# Fitting a nanobody to a YybH family protein

The target is a bacterial protein of the YybH family. Its binding site spans a helix, several strands and their neighboring loops, mixing aromatic and polar side chains.

Target sequence: MKEPLEGLSLYFQKRHVFIAAFCWIFINPVSAENILAQSSEQQIRAVREASNAALKALDEEANSEFLTDDVLITTGNGTLISGKDKLRDYIADASDAQPMYWVRTPDEIIVNDVRGLAWEAGVWHGYHADDINGETSVFHGNYAAQWIRKSGEWKIQSQLFVTLN

The binder is a 117-residue nanobody, which starts as: QVQLVESGGGLVQSGDSLRLSCTASGRSIGDLLLGWYRQAPGKRRELVADISSGGSTNYADSVKGRFTISRDNTKDTVYLQMNSLKPEDTAVYYCNAVDPDRMVSYWGKGTQVTVSS

Backbone model:
């Protein structure tokens, strides 16, 4: 049988394993935080993707979290909407209809980090919510948005849409 | 509340023509995308034709050159002229109106078109 020194050598092995695991954990958390720290553009793209996912899920409440309370919206037919409450009322006016969703795809995002403001412009496509006509869009157009950073979070302060076809 | 009512379906022979009509009530349709969809037994509902508020048209490949969509906003009505009908055109035809601003659509109850060989 090995002496008590073998037990001490095992403690050294466990300490080296812990040091290696600590270095792996330290490298991963620090590298992820520093390397995976998203630019403001990447953060805005992530919020846009979350907004698109909420709309596809028909989750109006989840999508409203990405808007400022005083959001300004110009709809694709030129209607002006001021604030989340009026947006909710505008949408609710079609309670006997079948829901649809849309996907906004940014072509460009331009950030002013000092002012906490950003410009987004891109295209949008509208879809039936069911598996109608496959995943072929029904409507499309252009959009632009202004983003604002509040309390460390990027939110949509205004959007305008033009329905093109 | 928007209500869509289709008419003009029926049983016809291969090569015949039919005209479908869909009349909307409850709101003006001038700002809406209007369309015809169809569903054959065991198949998903598919686009046949649509027409934008500006009059631009789109057709499924299977009906191009045979079907014509049109709209009359003064009558709140959309039409589908179906020429040279084939047995594969047999389906329930649905009227659809899309409001992209509210992200909703409205459907009629459908009208049966049956084309015998």
């Amino acid at each position: 049988m090995k002496e008590p020194l073998e037990g001490l050598s095992l403690y050294f092995q466990k300490r080296h394993v812990f040091i290696a695991a600590f270095c792996w954990i330290f490298i991963n958390p620090v590298s992820a935080e520093n390397i995976l720290a998203q630019s403001s553009e990447q953060q805005i793209r992530a919020v846009r993707e979350a907004s698109n996912a909420a709309l596809k899920a028909l989750d109006e409440e989840a999508n409203s979290e990405f808007l400022t309370d005083d959001v300004l919206i110009t709809t694709g037919n030129g209607t002006l909407i001021s604030g989340k409450d009026k947006l909710r009322d505008y949408i609710a006016d079609a309670s006997d209809a079948q829901p649809m969703y849309w996907v906004r795809t940014p072509d460009e995002i331009i950030v002013n980090d000092v002012r906490g403001l950003a410009w987004e412009a891109g295209v949008w496509h509208g879809y039936h919510a069911d598996d109608i006509n496959g995943e072929t869009s029904v409507f499309h157009g252009n959009y632009a948005a202004q983003w604002i950073r509040k309390s460390g979070e990027w939110k949509i302060q205004s959007q305008l849409f033009v329905t093109l076809n | 509340q928007v209500q869509l009512v289709e008419s003009g379906g029926g049983l016809v022979q291969s090569g015949d023509s039919l005209r479908l009509s869909c009349t909307a009530s409850g709101r003006s349709i001038g700002d809406l995308l209007l369309g015809w969809y169809r569903q054959a037994p065991g198949k998903r509902r598919e686009l046949v034709a649509d027409i934008s508020s500006g009059g631009s048209t789109n057709y499924a490949d299977s009906v191009k050159g045979r079907f014509t969509i049109s709209r009359d906003n003064t009558k709140d009505t959309v039409y589908l002229q179906m020429n040279s009908l084939k047995p594969e055109d047999t389906a329930v035809y649905y009227c659809n109106a899309v409001d992209p601003d509210r992200m909703v659509s409205y459907w009629g109850k459908g009208t049966q078109v049956t084309v015998s060989s």

Every structure and binding effect here is computed, not measured. Numbering runs sequentially along each chain, without an antibody scheme.

The nanobody's CDR3 loop makes most of the starting contacts, while its framework meets the target loop from His128 to Asn133. Each mutant is made from, and compared with, the best design so far: the incumbent.

## 1. Leu33Thr + Asp101His

Leu33 in CDR1 rests against target Val138 and Phe139. Asp101 in CDR3 hydrogen-bonds to target Thr75, Asn77, Tyr90 and the backbone of Gly76 and Asn77. Does this pair of swaps improve or worsen binding?

Result: It is predicted to worsen it. Thr33 has no lasting contact. His101 keeps the target's Asn77 backbone bond and adds one to Thr163, but loses the other bonds. Either swap could be responsible.

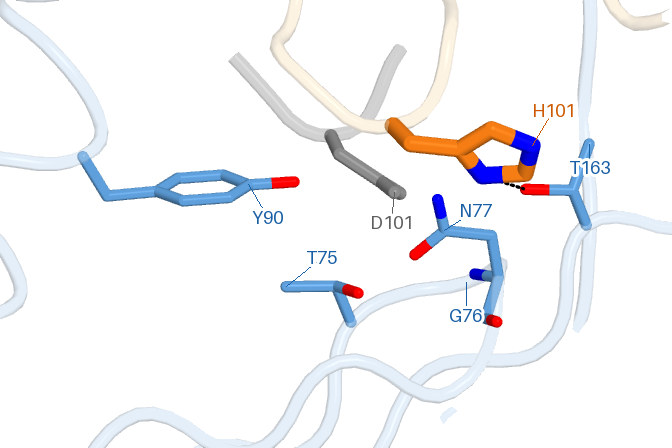
Asp101His beside target Thr75, Asn77, Tyr90 and Thr163, with the old side chain gray, the new one orange and target residues blue. Only one of the repeated predictions is pictured each time, with dashes for its possible hydrogen bonds; the description keeps to bonds found in a majority of the models.

## 2. Tyr106Met

Tyr106, at the end of CDR3, lies against target Ala97. Is methionine likely to improve, impair or maintain binding?

Result: It likely impairs it. Met106 still touches Ala97, but binder Asp101 loses contacts with target Thr75, Gly76 and Tyr90. A rigid ring may steady CDR3 better than a flexible chain.

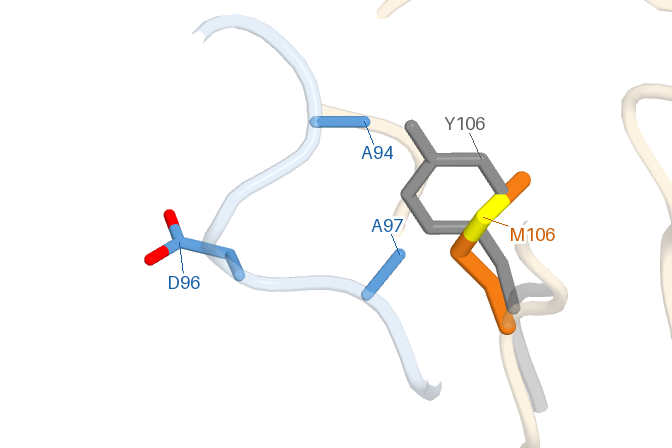
Tyr106Met with target Ala94, Asp96 and Ala97.

## 3. Val104Gly + Tyr106Arg

In CDR3, Val104 covers target Ala94 and Ala97, and Tyr106 shares Ala97. What is the impact of these swaps on binding strength?

Result: Predicted strength falls sharply, and no reliable pose emerges. Glycine may loosen the loop and uncover the alanines, while arginine brings charge to a nonpolar contact.

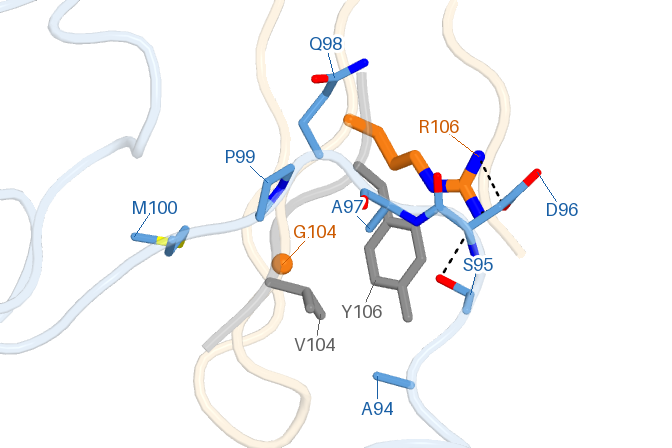
Val104Gly + Tyr106Arg along the target stretch from Ala94 to Met100.

## 4. Leu33Tyr + Ser52Arg

Binder Leu33 contacts target Val138 and Phe139, while Ser52 in CDR2 only grazes target Asn165. Do larger side chains here improve or worsen binding?

Result: Neither; the prediction looks neutral, and the incumbent stays. Tyr33 keeps Phe139, and Arg52 hydrogen-bonds to Asn165 and the Val138 backbone. Binder Asp101 loses its bonds to target Thr75 and Gly76, perhaps offsetting the gains.

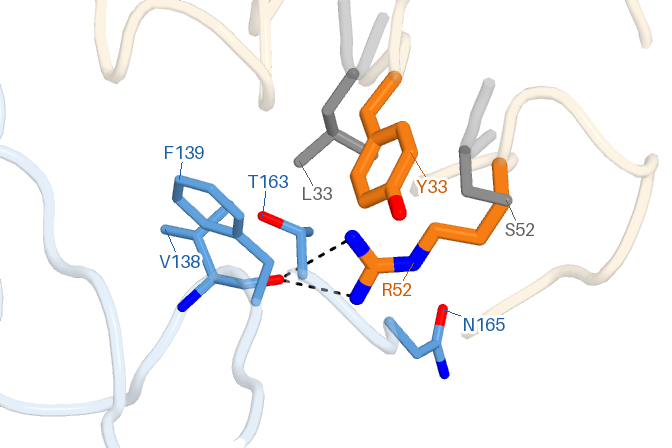
Leu33Tyr + Ser52Arg with target Val138, Phe139 and Asn165.

## 5. Pro100Val + Ser105Arg

In CDR3, Pro100 sits against target Phe139 and Thr163. Ser105 touches target Met100 and pairs backbones with target Gln98. Should we expect this mutant to improve, impair or maintain binding?

Result: It likely impairs it severely. The complex is too uncertain to show contacts. Proline may hold the loop in shape, or arginine may be hard to accommodate.

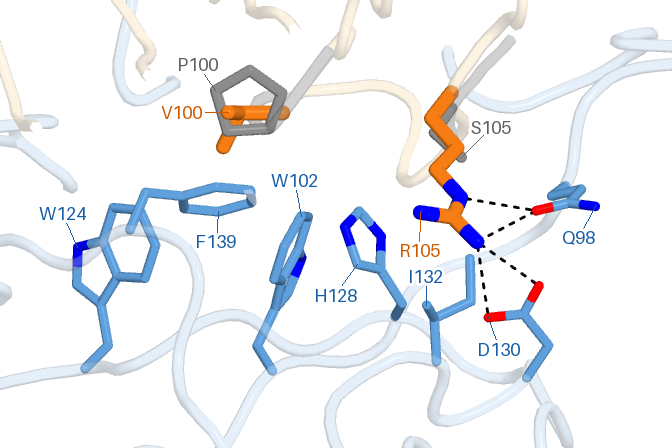
Pro100Val + Ser105Arg with target Gln98, Trp102, His128 and Phe139.

## 6. Asp101Thr + Tyr106Gly

Binder Asp101 bonds to target Thr75, Gly76, Asn77 and Tyr90, and binder Tyr106 covers target Ala97. How does binding strength respond to these swaps?

Result: Computed strength drops steeply, leaving no dependable placement. Threonine probably cannot reproduce the carboxylate's hydrogen bonds, and glycine removes the ring, so CDR3 may lose support in both places.

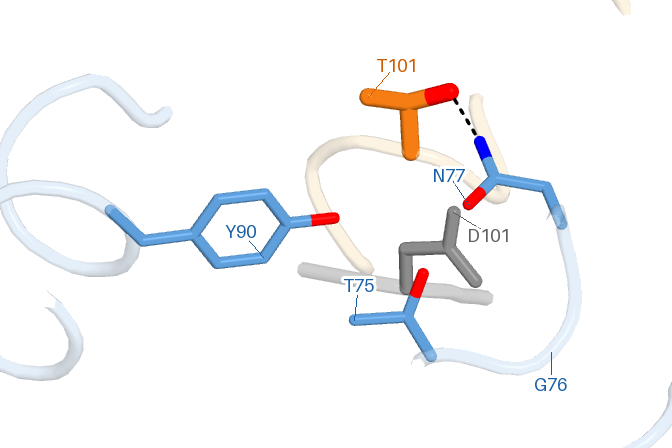
Asp101Thr with target Thr75, Gly76, Asn77 and Tyr90.

## 7. Val98Phe + Met103Tyr

In CDR3, Val98 touches target Met100 and Phe139. Met103 lies along target Met100, Tyr101 and Trp102, pairing backbones with Met100. Do two aromatic rings improve or worsen binding?

Result: They are predicted to worsen it greatly. Without a trustworthy pose, the cause is a guess: the rings may overcrowd the space around target Met100.

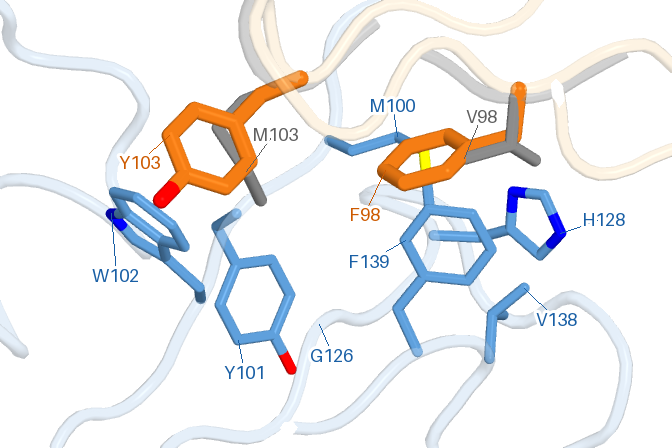
Val98Phe + Met103Tyr laid onto the earlier design's pose, with target Met100, Trp102, His128 and Phe139.

## 8. Arg102Leu + Tyr106Val

Arg102 in CDR3 leans on target Tyr90 in the helix and bonds to its backbone. Binder Tyr106 meets target Ala97. Will these aliphatic replacements improve, impair or maintain binding?

Result: They likely impair it badly, and the nanobody cannot be placed with confidence. Leucine's side chain cannot donate arginine's hydrogen bond, and valine has less reach than tyrosine. Either loss could matter.

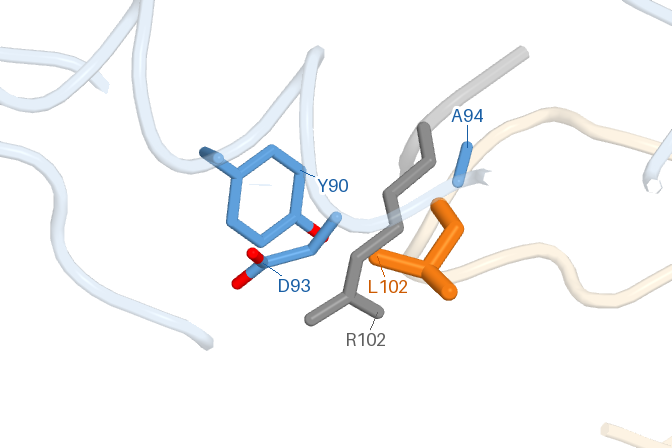
Arg102Leu with target Tyr90, Asp93 and Ala94.

## 9. Ser52Phe

Ser52 in CDR2 only just reaches target Asn165. What does phenylalanine do to binding strength?

Result: Predicted strength increases, and this mutant becomes the incumbent. Phe52 settles against target Phe139 and Asn165. The ring probably buries surface that serine is too small to cover.

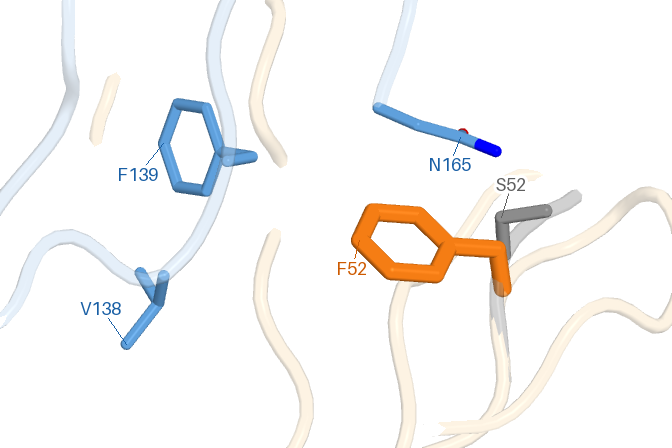
Ser52Phe with target Val138, Phe139 and Asn165.

## 10. Leu33Phe + Asn96Tyr

Binder Leu33 touches target Val138 and Phe139, and Asn96, at the base of CDR3, brushes target His128. Do these swaps improve or worsen binding?

Result: They worsen modelled binding greatly. Phe33 keeps only Val138, and Tyr96 finds no stable partner. In the framework, Tyr37 loses its packing against target His128, while Arg45 and Leu47 lose their bonds to target Asn133. The added bulk may push the framework away.

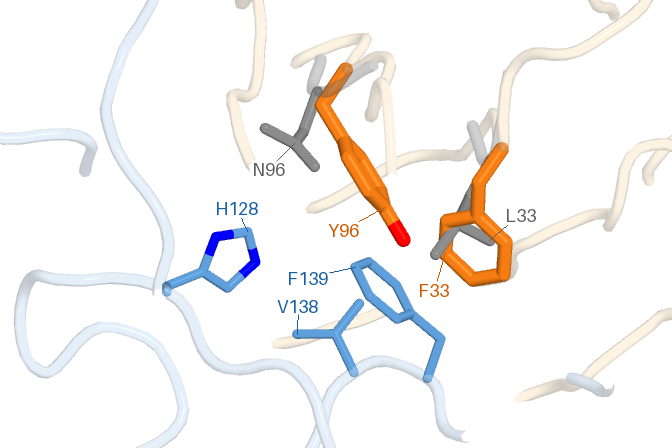
Leu33Phe + Asn96Tyr with target His128, Val138 and Phe139.

## 11. Leu33Ile + Tyr106Trp

Binder Leu33 meets target Val138 and Phe139, and binder Tyr106 meets target Ala97. Is this pair likely to improve, impair or maintain binding?

Result: It likely improves it, and both swaps join the incumbent. Ile33 keeps Phe139 and Trp106 keeps Ala97, while CDR3 gives up contacts with target Thr163 and Tyr101. These contacts do not explain the gain. Tryptophan's broader ring may help, but neither swap is tested alone.

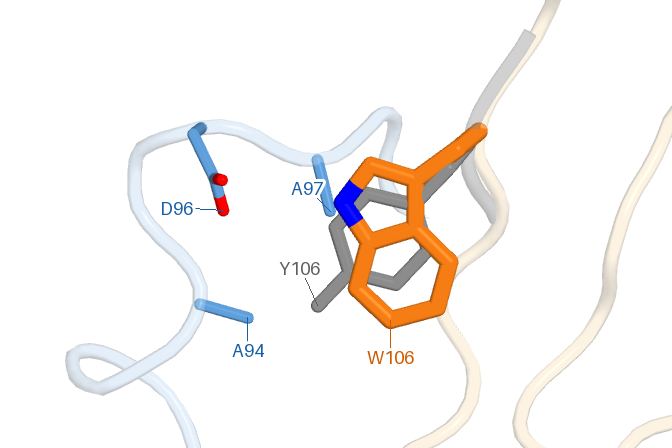
Tyr106Trp with target Ala94, Asp96 and Ala97.

## 12. Phe52Ser

In the incumbent, Phe52 rests on target Asn165. What is the impact of restoring serine?

Result: Predicted binding strength decreases, so Phe52 stays. Serine hardly reaches Asn165, and binder Val104 loses target Ala94, although binder Asp101 gains contacts. This again suggests that position 52 benefits from a ring large enough to reach the target.

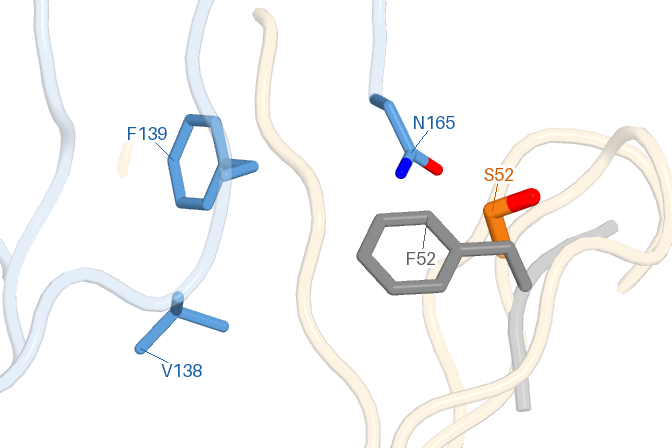
Phe52Ser with target Val138, Phe139 and Asn165.

## 13. Ser105Lys

Binder Ser105 pairs backbones with target Gln98 and touches target Met100. Does lysine improve or worsen binding?

Result: It is predicted to worsen it. Lys105 keeps those contacts and adds a hydrogen bond to target His128 and a salt bridge to target Asp130. However, framework Tyr37 stops packing against His128. That loss, or the cost of immobilizing lysine and stripping away its water, may outweigh the new bonds.

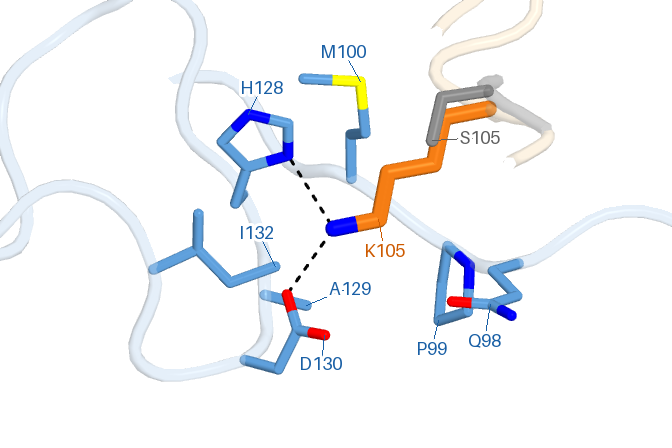
Ser105Lys with target Gln98, Met100, His128 and Asp130.

## 14. Met103Phe + Ser105Glu

Binder Met103 now touches target Trp102 and Phe139 and pairs backbones with target Met100. Binder Ser105 still meets target Gln98 and Met100. Should these swaps improve, impair or maintain binding?

Result: They likely improve it, and both are carried forward. The backbone bonds survive. Phe103 nestles among target Trp102, Trp124 and Phe139, and Glu105 hydrogen-bonds to target His128 without costing binder Tyr37 its contact. Aromatic packing, the new bond or both could account for the gain.

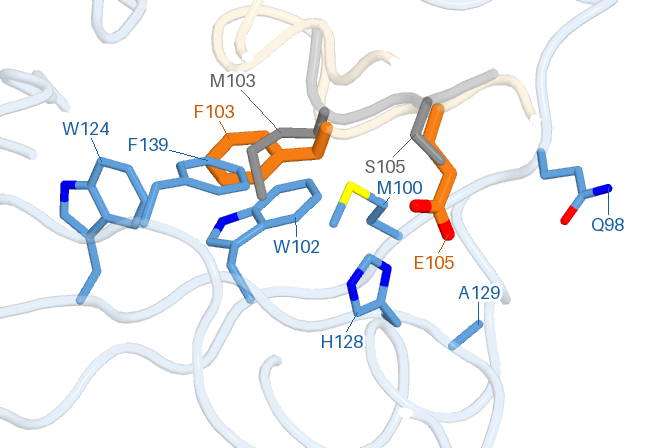
Met103Phe + Ser105Glu with target Trp102, Trp124, His128 and Phe139.

## 15. Phe103Pro

Binder Phe103 contacts target Trp102, Trp124 and Phe139, plus the Met100 backbone. How does proline affect binding strength?

Result: Predicted strength is about the same, so the incumbent stays. Pro103 keeps the backbone bond and lies against target Met100, Tyr101 and Trp102. Binder Pro100 gains a bond to target Trp102, while binder Asp101 loses those to target Thr75 and Tyr90. The trades may balance, suggesting that an aromatic ring is optional here.

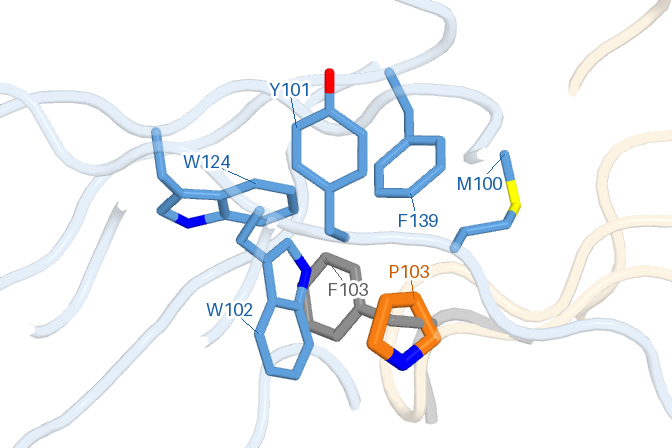
Phe103Pro with target Met100, Tyr101, Trp102, Trp124 and Phe139.

## What this target wants

The best design is mutant 14, predicted to bind far better than the start. It carries Leu33Ile + Ser52Phe + Met103Phe + Ser105Glu + Tyr106Trp.

Final sequence: QVQLVESGGGLVQSGDSLRLSCTASGRSIGDLILGWYRQAPGKRRELVADIFSGGSTNYADSVKGRFTISRDNTKDTVYLQMNSLKPEDTAVYYCNAVDPDRFVEWWGKGTQVTVSS

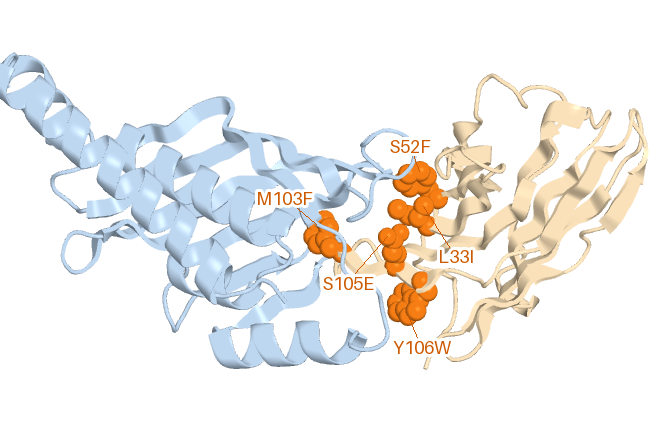
The final complex, with the target pale blue, the binder pale orange and side chains that differ from the start as orange spheres.

The predictions favor nonpolar cover for the target's Phe139, Trp102 and Trp124, supplied by binder Ile33, Phe52, Val98, Pro100 and Phe103. Phe52 has the clearest support, having been tested alone in both directions. Position 103 also accepts proline.

Along the rest of CDR3, they favor Asp101 for the target's polar pocket around Asn77, Arg102 and Val104 against the helix, and an aromatic at 106. In the final model, Trp106 also hydrogen-bonds to target Asp96. At binder position 105, the favored design offers glutamate to target His128. Most of these preferences rest on paired swaps, so they are tentative.

The predictions disfavor positive charge at 105, a nonaromatic residue at 106, and the bulky pairs involving positions 96 and 98. They also favor preserving the framework's hold, through Tyr37, Arg44, Arg45, Leu47 and Trp107, on the target loop from His128 to Asn133. A new contact seems to be worth little if it displaces an established one.